Mutational analysis of a nanobody designed against a Streptomyces DUF6011 domain-containing protein

The target, a Streptomyces DUF6011 domain-containing protein or possibly one domain of it, has the sequence: MGAPTIDWPELDAVEDGYYAILDPDDQSTVTYWRRVRTPRVNSLRAWPAKACYGPPIPLRSQLPENPGARIEFVSAWSKKRRTYLDRIVSAIAAQPEVAARCFADLRTRCWSCGRALRDETSKTLGIGPECRSGMDPAALARYCTPEVGKAHAAHLATLRAALPAAGR

The starting binder, a nanobody (VHH) of 118 residues, has the sequence: QVQLVESGGGLVQAGGSLRLSCAASGSTSKIYKMGWYRQAPGKQRDFLAVIRSSGRIAYADSVKGRFTISRDNAKNTAYLQMNSLKVEDTAVYYCAARLASEVLISYWGQGTQVTVSS

The predicted pose of the binder on its target:
């Protein structure tokens, strides 16, 4: 049983796994996210670990020297960052099954565990055999319906149009 | 990674006091805020108090005036002073910490039992 979400209750319904959505600040960019919820950790993290999405972390040279102005600058940046994360969470939570399938198609990786997909059945489903066998059948069915497949195909076309031709 | 360990729980009579501690270890320089929550049997985990690295504090209405949160930044430890304890304060008390990272990460302790007897 995983720990509760502190600031974003809609994440409580988002299962562990990997998700792809358009950057809410840049519709030409795809962002990837890893959801983890254990008794000790509750997280939604950019993926891979080095990814940095959203408002850039201010460089020291960008900070005002005046202490009051610095506080206001950092406060304004923090507000933008929070708004960005709100939009990320909302986008994933709206259709998590679709975002998970998009991750698997765009990265050729299991949306549940993130490992590379090698066989054609796993690539078609977006989920590897170990994860399929270990998942609750009702949960797995939500990710593999024809309805999810149709929504996924539409979103995937939009996401692929956003990717740079050279950087596929 | 951050690990949190609560201590200070136990059995106390109504009207009594307890002080809970939450020691953080690991990558603690990134901790943005630390908080206390509790969960009674059959109930959801309820917010009690939070302290930010800036020193800003907030309390749940149900514990204002009885509970005090504080933080020792040098020891990376948060405290919850609980006074005027009532039987309804009986619960498992959990510490939580959130990092000031570009993604939301929350860490939780295993919890410490507080039992208030009449």
């Amino acid at each position: 049983m995983g720990a509760p979400t502190i600031d974003w209750p809609e994440l409580d319904a988002v299962e562990d796994g990997y998700y792809a959505i358009l950057d809410p600040d840049d519709q030409s960019t795809v962002t990837y996210w890893r959801r983890v919820r254990t008794p000790r950790v509750n997280s939604l993290r950019a993926w891979p670990a080095k990814a940095c999405y959203g408002p850039p972390i201010p460089l020291r040279s960008q900070l005002p020297e005046n202490p009051g102005a610095r506080i206001e600058f950092v406060s304004a940046w923090s507000k933008k960052r929070r708004t960005y994360l709100d939009r990320i969470v909302s986008a994933i939570a709206a259709q998590p099954e679709v975002a998970a399938r998009c991750f698997a198609d765009l990265r050729t990786r299991c949306w549940s565990c993130g490992r590379a997909l090698r066989d054609e059945t796993s690539k078609t489903l977006g989920i590897g055999p170990e994860c399929r066998s270990g998942m609750d059948p009702a949960a797995l069915a939500r990710y593999c319906t024809p309805e999810v497949g149709k929504a996924h195909a539409a979103h995937l076309a939009t996401l692929r149009a956003a990717l740079p031709a050279a950087g596929r | 990674q951050v690990q949190l360990v609560e201590s200070g729980g136990g059995l106390v009579q109504a009207g009594g006091s307890l002080r809970l501690s939450c020691a953080a270890s690991g990558s603690t320089s990134k901790i943005y805020k630390m908080g206390w929550y509790r969960q009674a049997p059959g109930k959801q985990r309820d917010f009690l108090a939070v302290i930010r690295s800036s020193g800003r504090i907030a309390y749940a209405d149900s514990v204002k005036g009885r509970f005090t949160i504080s933080r020792d930044n040098a020891k990376n430890t948060a405290y919850l002073q609980m006074n005027s304890l009532k039987v309804e304060d009986t619960a498992v008390y959990y510490c939580a910490a959130r990092l000031a990272s570009e993604v939301l990460i929350s860490y939780w302790g295993q919890g410490t039992q507080v039992t208030v007897s009449s």

The site comprises a target strand from Val41 to Arg45, loop residues including Pro4 to Trp8 and Arg40, and a helical surface between Trp77 and Val89. Binder residues Leu104 and Ser106 in CDR3 and Trp108 in the framework form backbone hydrogen bonds with target Leu44, Asn42 and Arg40, respectively, as in a pair of β-strands. Numbering is sequential along each chain and follows no antibody scheme. All structures and outcomes described here are computational predictions, and none has been measured. Each variant is built on and compared with the working design, the best design up to that point.

The binder with S106W/Y107F is expected to bind far less avidly than the starting design. Originally, these CDR3 residues lie against target Ile6 and Val41, respectively. The variant cannot be placed reliably on the target, so its contacts are unknown. A bulky indole at 106 may crowd the paired backbones, but its effect cannot be separated from the loss of the tyrosine hydroxyl.

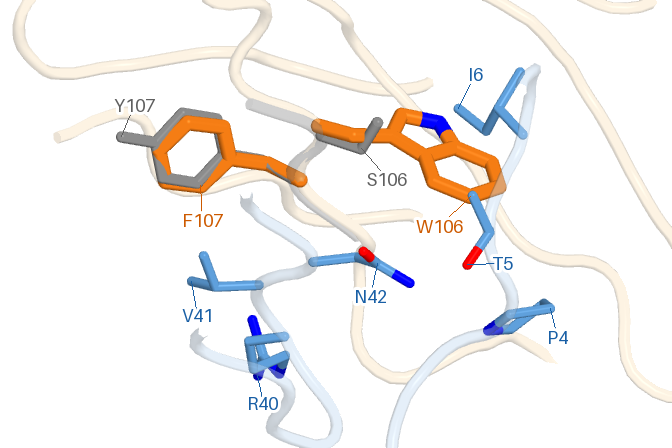
S106W/Y107F superposed on the earlier pose near target Ile6, Val41 and Asn42, with old side chains in gray, new ones in orange and target residues in blue. Here and below, any dashes link polar atoms that lie close in one sampled model; the text goes by what most predictions agree on, which may be fewer bonds.

The modelled interface after S106E/Y107R is plausibly far less stable. The same two positions now carry charges, and no dependable binding geometry emerges. Their original packing partners, target Ile6 and Val41, are aliphatic and would probably do little to repay the cost of removing water from a charged group. Either mutation could be responsible.

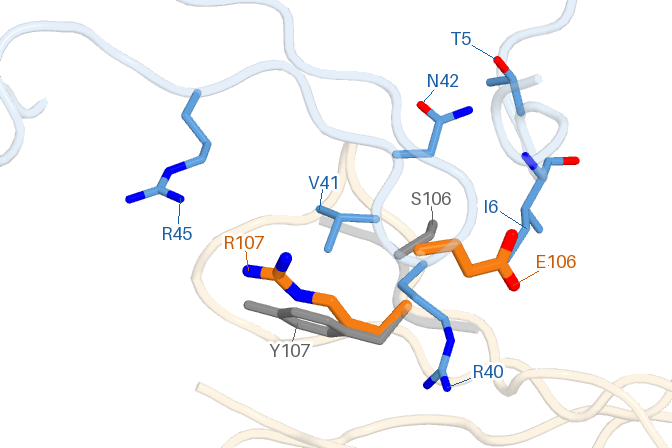
S106E/Y107R superposed on the earlier pose, with target Ile6, Arg40, Val41, Asn42 and Arg45.

Against the working design, I105N is predicted to be far worse. Binder Ile105 rests on Ser43 and Arg45 of the target strand, whereas the asparagine variant has no well-defined placement. Asparagine is similar in size but polar, which suggests that nonpolar packing matters here even though both target residues are polar.

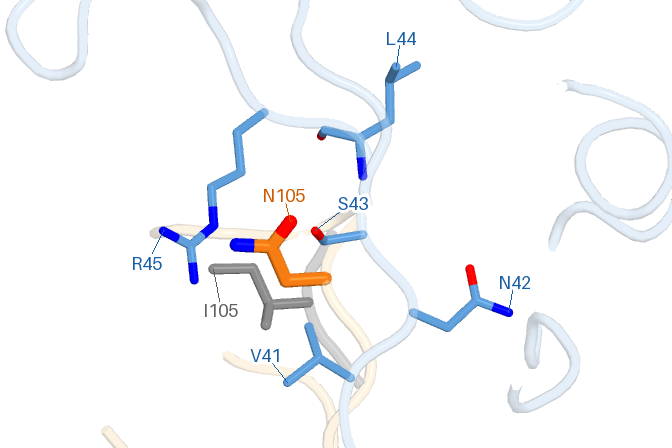
I105N beside the target strand from Val41 to Arg45.

The binder with L104F is predicted to bind far less avidly than the working design. Binder Leu104 touches target Trp8 while its backbone pairs with Leu44; with phenylalanine, the arrangement of the complex becomes uncertain. Both side chains are hydrophobic, so the likelier difficulty is the size and flat shape of the ring.

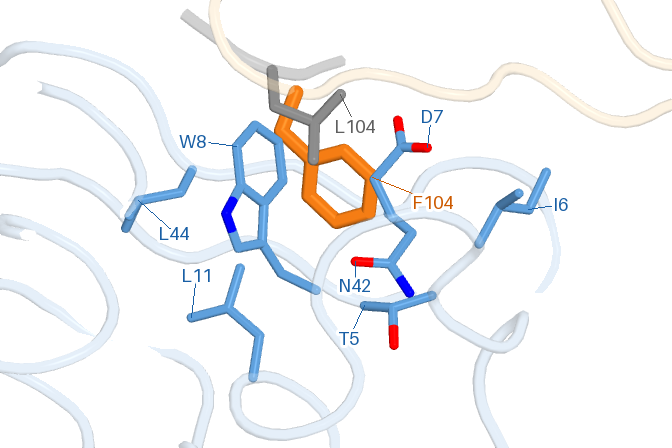
L104F with target Ile6, Trp8, Leu11 and Leu44.

The computed interface after V103E is plausibly more stable, and this variant becomes the working design. In CDR3, Val103 only grazes target Arg81, and Glu103 makes similarly marginal contact with Leu85. Elsewhere, binder Tyr37 gains packing against target Ile6. A carboxylate may suit a helical surface bearing Arg81 and Arg82, but no salt bridge appears, and the contacts do not clearly explain the gain.

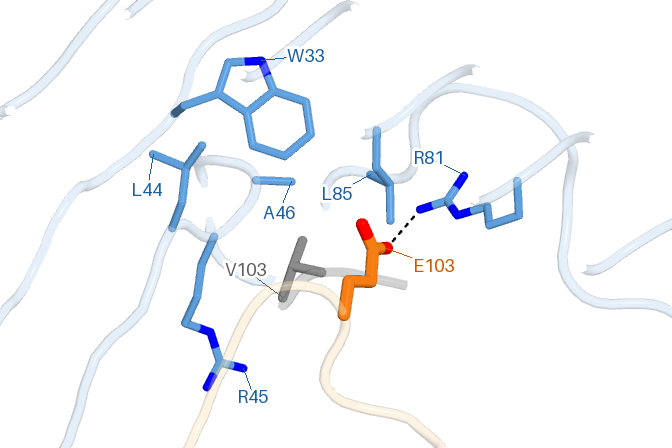
V103E with target Leu44, Arg45, Arg81 and Leu85.

Relative to the new working design, S106R is computed to be worse. Binder Arg106 keeps the serine's contact with target Ile6 and its backbone bond to Asn42, and adds a salt bridge to Asp7. Binder Glu103 also settles against target Arg81 and Leu85. These additions do not account for the decline; accommodating a long, charged side chain may cost more than the salt bridge returns.

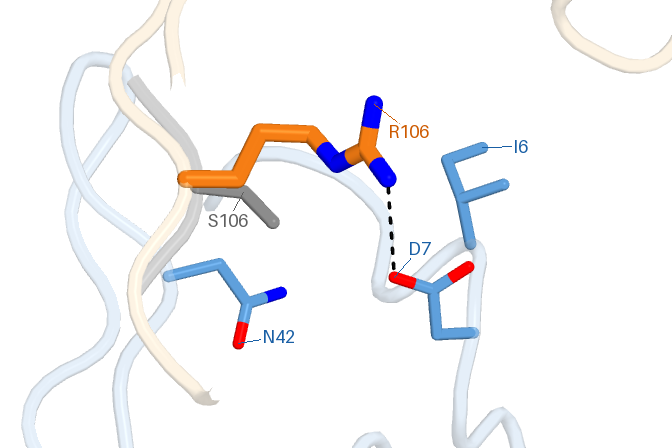
S106R with target Ile6, Asp7 and Asn42.

The binder with A97M/E102S is expected to bind more avidly than the working design, and both CDR3 mutations are carried forward. Ala97 has no persistent target contact, and Met97 only brushes target Ile6. Glu102 scarcely reaches target Arg45, whereas Ser102 lies against Trp77 and Arg81 and hydrogen-bonds to Arg81 through its backbone. Binder Tyr37 loses its contact with Ile6, and binder Arg98 comes near the like-charged target Arg82. Engagement of the helix may outweigh these costs, although neither mutation is tested alone.

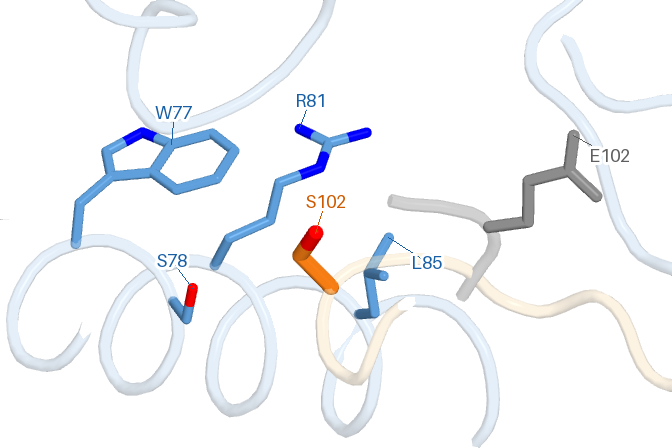
E102S, with the earlier binder superposed on the new pose, near target Trp77, Ser78, Arg81 and Leu85.

The predicted interface after K33D/S102Y is plausibly more stable, and the working design takes up both mutations. In CDR1, Lys33 forms a salt bridge with target Asp7, while Asp33 instead touches Ile6. Tyr102 retains the packing on target Trp77 and Arg81 and the backbone bond, and its ring may offer a broader surface to both. Binder Val50, Arg52 and Trp108 gain contacts with target Ile6, Pro4 and Asp7, respectively. Binder Arg45 leaves target Pro4, and binder Arg98 loses its packing and salt bridge with Asp7. The salt bridges to Asp7 thus appear dispensable, but the gain cannot be assigned to either mutation.

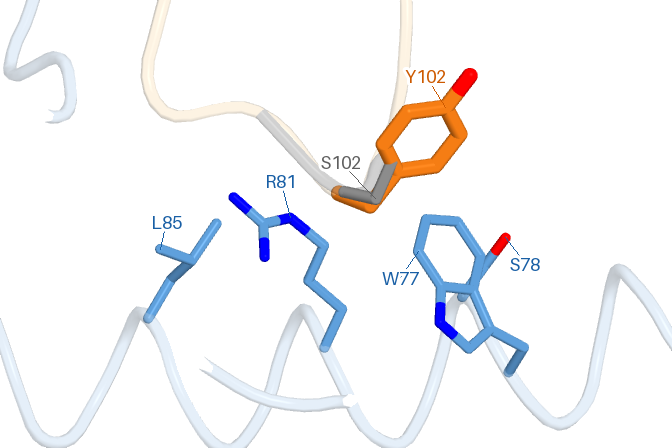
S102Y beside target Trp77, Ser78, Arg81 and Leu85.

Compared with this working design, Y107E is modelled as far worse. Binder Tyr107 covers target Val41, and with glutamate in its place no credible complex is obtained. Because this mutation is made alone, it points to position 107 itself, where a carboxylate is probably a poor substitute for a ring against the nonpolar valine.

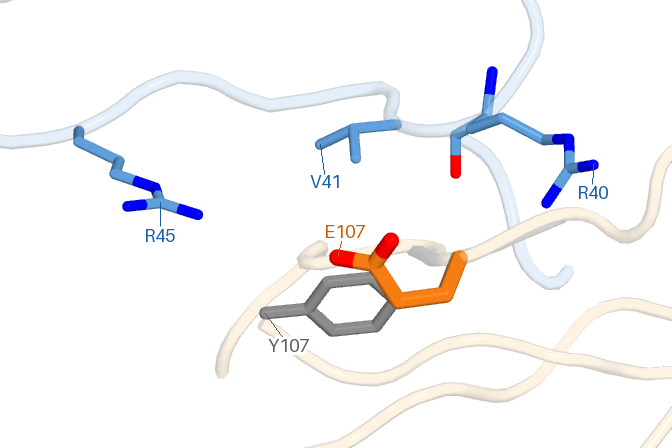
Y107E superposed on the earlier pose, with target Arg40, Val41 and Arg45.

The binder with L104F/I105T is predicted to bind far less avidly than the working design. By this stage, binder Leu104 sits among target Trp8, Leu44, Leu85 and Val89. Phe104 keeps Trp8, Leu44 and the backbone bond but loses both helical residues. Thr105 hydrogen-bonds to target Ser43 and Arg45 but, unlike isoleucine, packs only against Ser43. Binder Arg98 also loses contact with target Ile6. A new hydrogen bond from the binder Leu4 backbone to target Arg40, and packing of binder Tyr102 on target Ile57, apparently do not compensate.

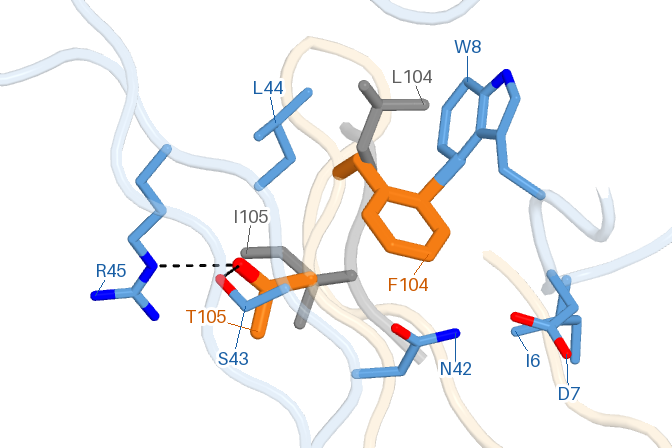
L104F/I105T with target Trp8, Ser43, Leu44 and Arg45.

The modelled interface after I105T alone is plausibly less stable. Threonine again exchanges the isoleucine's packing on target Arg45 for hydrogen bonds to Ser43 and Arg45. Binder Val50 gains contact with target Pro4, and binder Arg98 approaches the positive charge of target Arg82. As with asparagine, a polar group seems not to replace nonpolar surface. The decline is smaller than for L104F/I105T, suggesting that phenylalanine adds its own penalty in that pair.

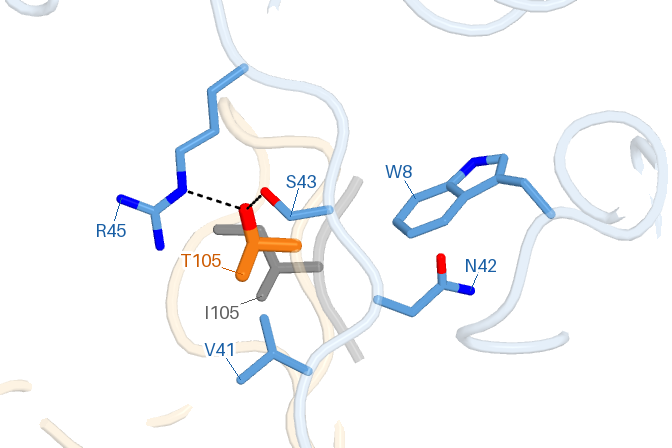
I105T with target Val41, Asn42, Ser43 and Arg45.

Set against the working design, S106Y is predicted to be far worse. Binder Ser106 now fits against both Ile6 and Trp8 of the target while pairing with Asn42, and the tyrosine variant finds no reliable position. Limited room beside the paired backbones would explain this, and would agree with the tryptophan, glutamate and arginine variants at 106.

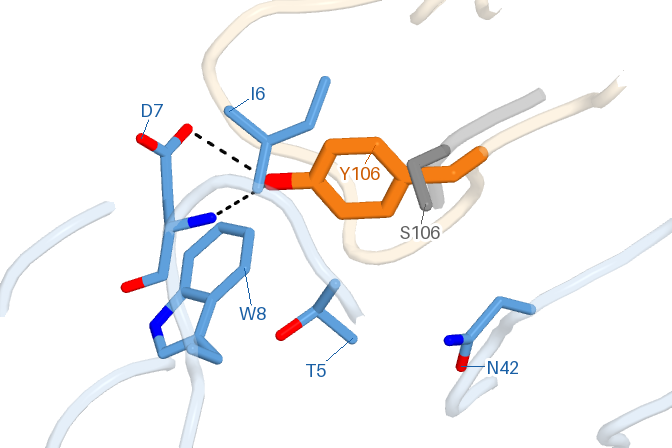
S106Y with target Ile6, Asp7, Trp8 and Asn42.

The binder with M97Y/I105L is expected to bind far less avidly than the working design. Beforehand, Met97 lightly touches target Ile6 and Ile105 lies across Ser43 and Arg45; afterwards, the model is too uncertain to assign contacts. Leucine lacks the β-branching that favors an extended strand, and tyrosine may be too bulky at 97, but this variant cannot distinguish the two explanations.

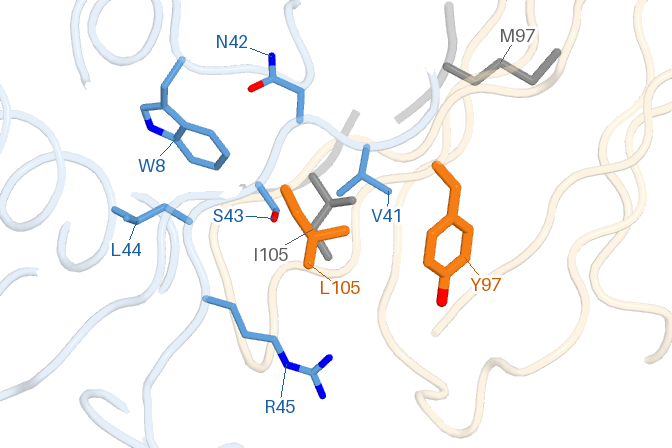
M97Y/I105L with target Trp8 and the strand from Val41 to Arg45.

The computed interface after V50Y/L104W is plausibly far less stable. In the working design, Val50 in CDR2 meets target Ile6 and Leu104 occupies the hydrophobic cluster around target Trp8 and Leu44. With both enlarged, no trustworthy pose remains. A poor fit of tryptophan would agree with both phenylalanine variants at 104, although Tyr50 may also contribute.

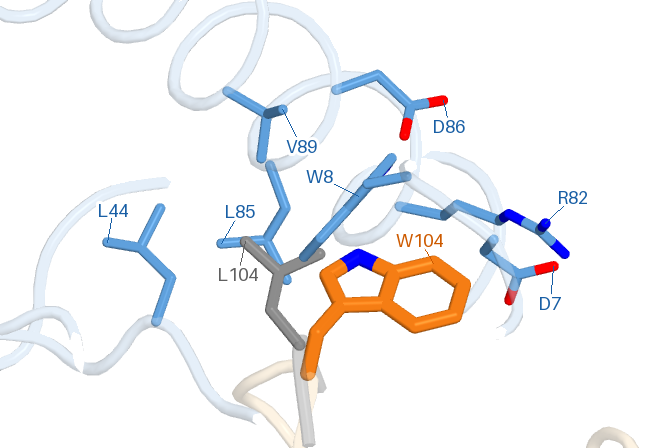
L104W with target Trp8, Leu44, Leu85 and Val89.

Relative to the working design, V50A is predicted to be about equivalent, and it is not retained. Ala50 contacts target Pro4 where valine contacts Ile6, and binder Ala96 also leaves Ile6. Binder Asp33 gains packing on target Pro4 and a hydrogen bond to the Thr5 backbone, while binder Arg52 bonds to the backbone of target Gly2. The target's N-terminal segment seems able to trade one set of contacts for another.

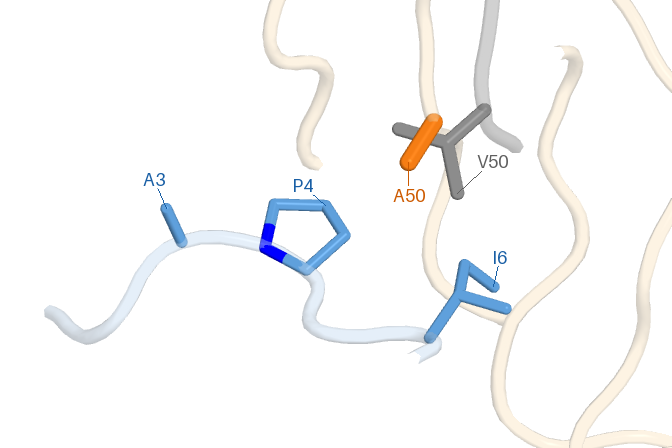
V50A with target Ala3, Pro4 and Ile6.

The best design overall carries K33D/A97M/E102Y/V103E, has a confidently modelled interface, and is predicted to bind far better than the starting design. Its sequence is: QVQLVESGGGLVQAGGSLRLSCAASGSTSKIYDMGWYRQAPGKQRDFLAVIRSSGRIAYADSVKGRFTISRDNAKNTAYLQMNSLKVEDTAVYYCAMRLASYELISYWGQGTQVTVSS

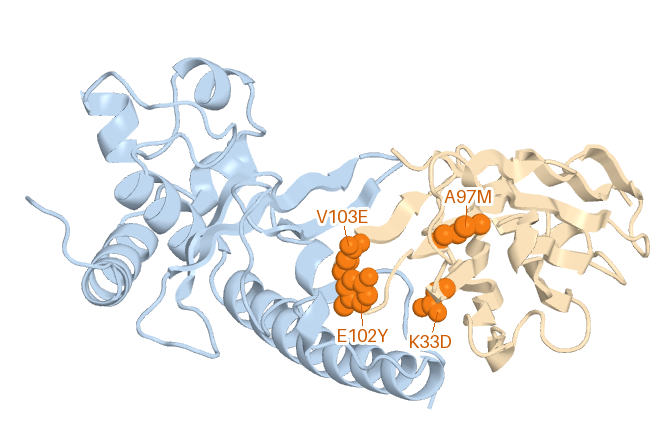
The final complex, with the target in pale blue, the binder in pale orange and the side chains of K33D/A97M/E102Y/V103E as orange spheres.

The predictions favor a binder whose residues 104, 106 and 108 pair through the backbone with target Leu44, Asn42 and Arg40, with closely fitting side chains along that stretch. They favor leucine at 104 among target Trp8, Leu44, Leu85 and Val89, nonpolar isoleucine at 105 over Ser43 and Arg45, a small serine at 106 against Ile6 and Trp8, and tyrosine at 107 on Val41. Binder Trp108, which is never varied, rests on target Asp7 and Arg40. Aromatic rings at 104, polar residues at 105, larger residues at 106 and a negative charge at 107 are disfavored, even where a new hydrogen bond or salt bridge forms.

The predicted gains come from outside this stretch. Toward the target helix, the favored design places Tyr102 against Trp77 and Arg81, hydrogen-bonds Ser101 to Arg82, and carries glutamate at 103. Toward the N-terminal loop, binder Asp33, Val50, Ala96 and Arg98 surround target Ile6, with alanine also tolerated at 50. Of the retained mutations, only V103E is tested alone, so the predictions support Asp33, Met97 and Tyr102 as parts of a combination.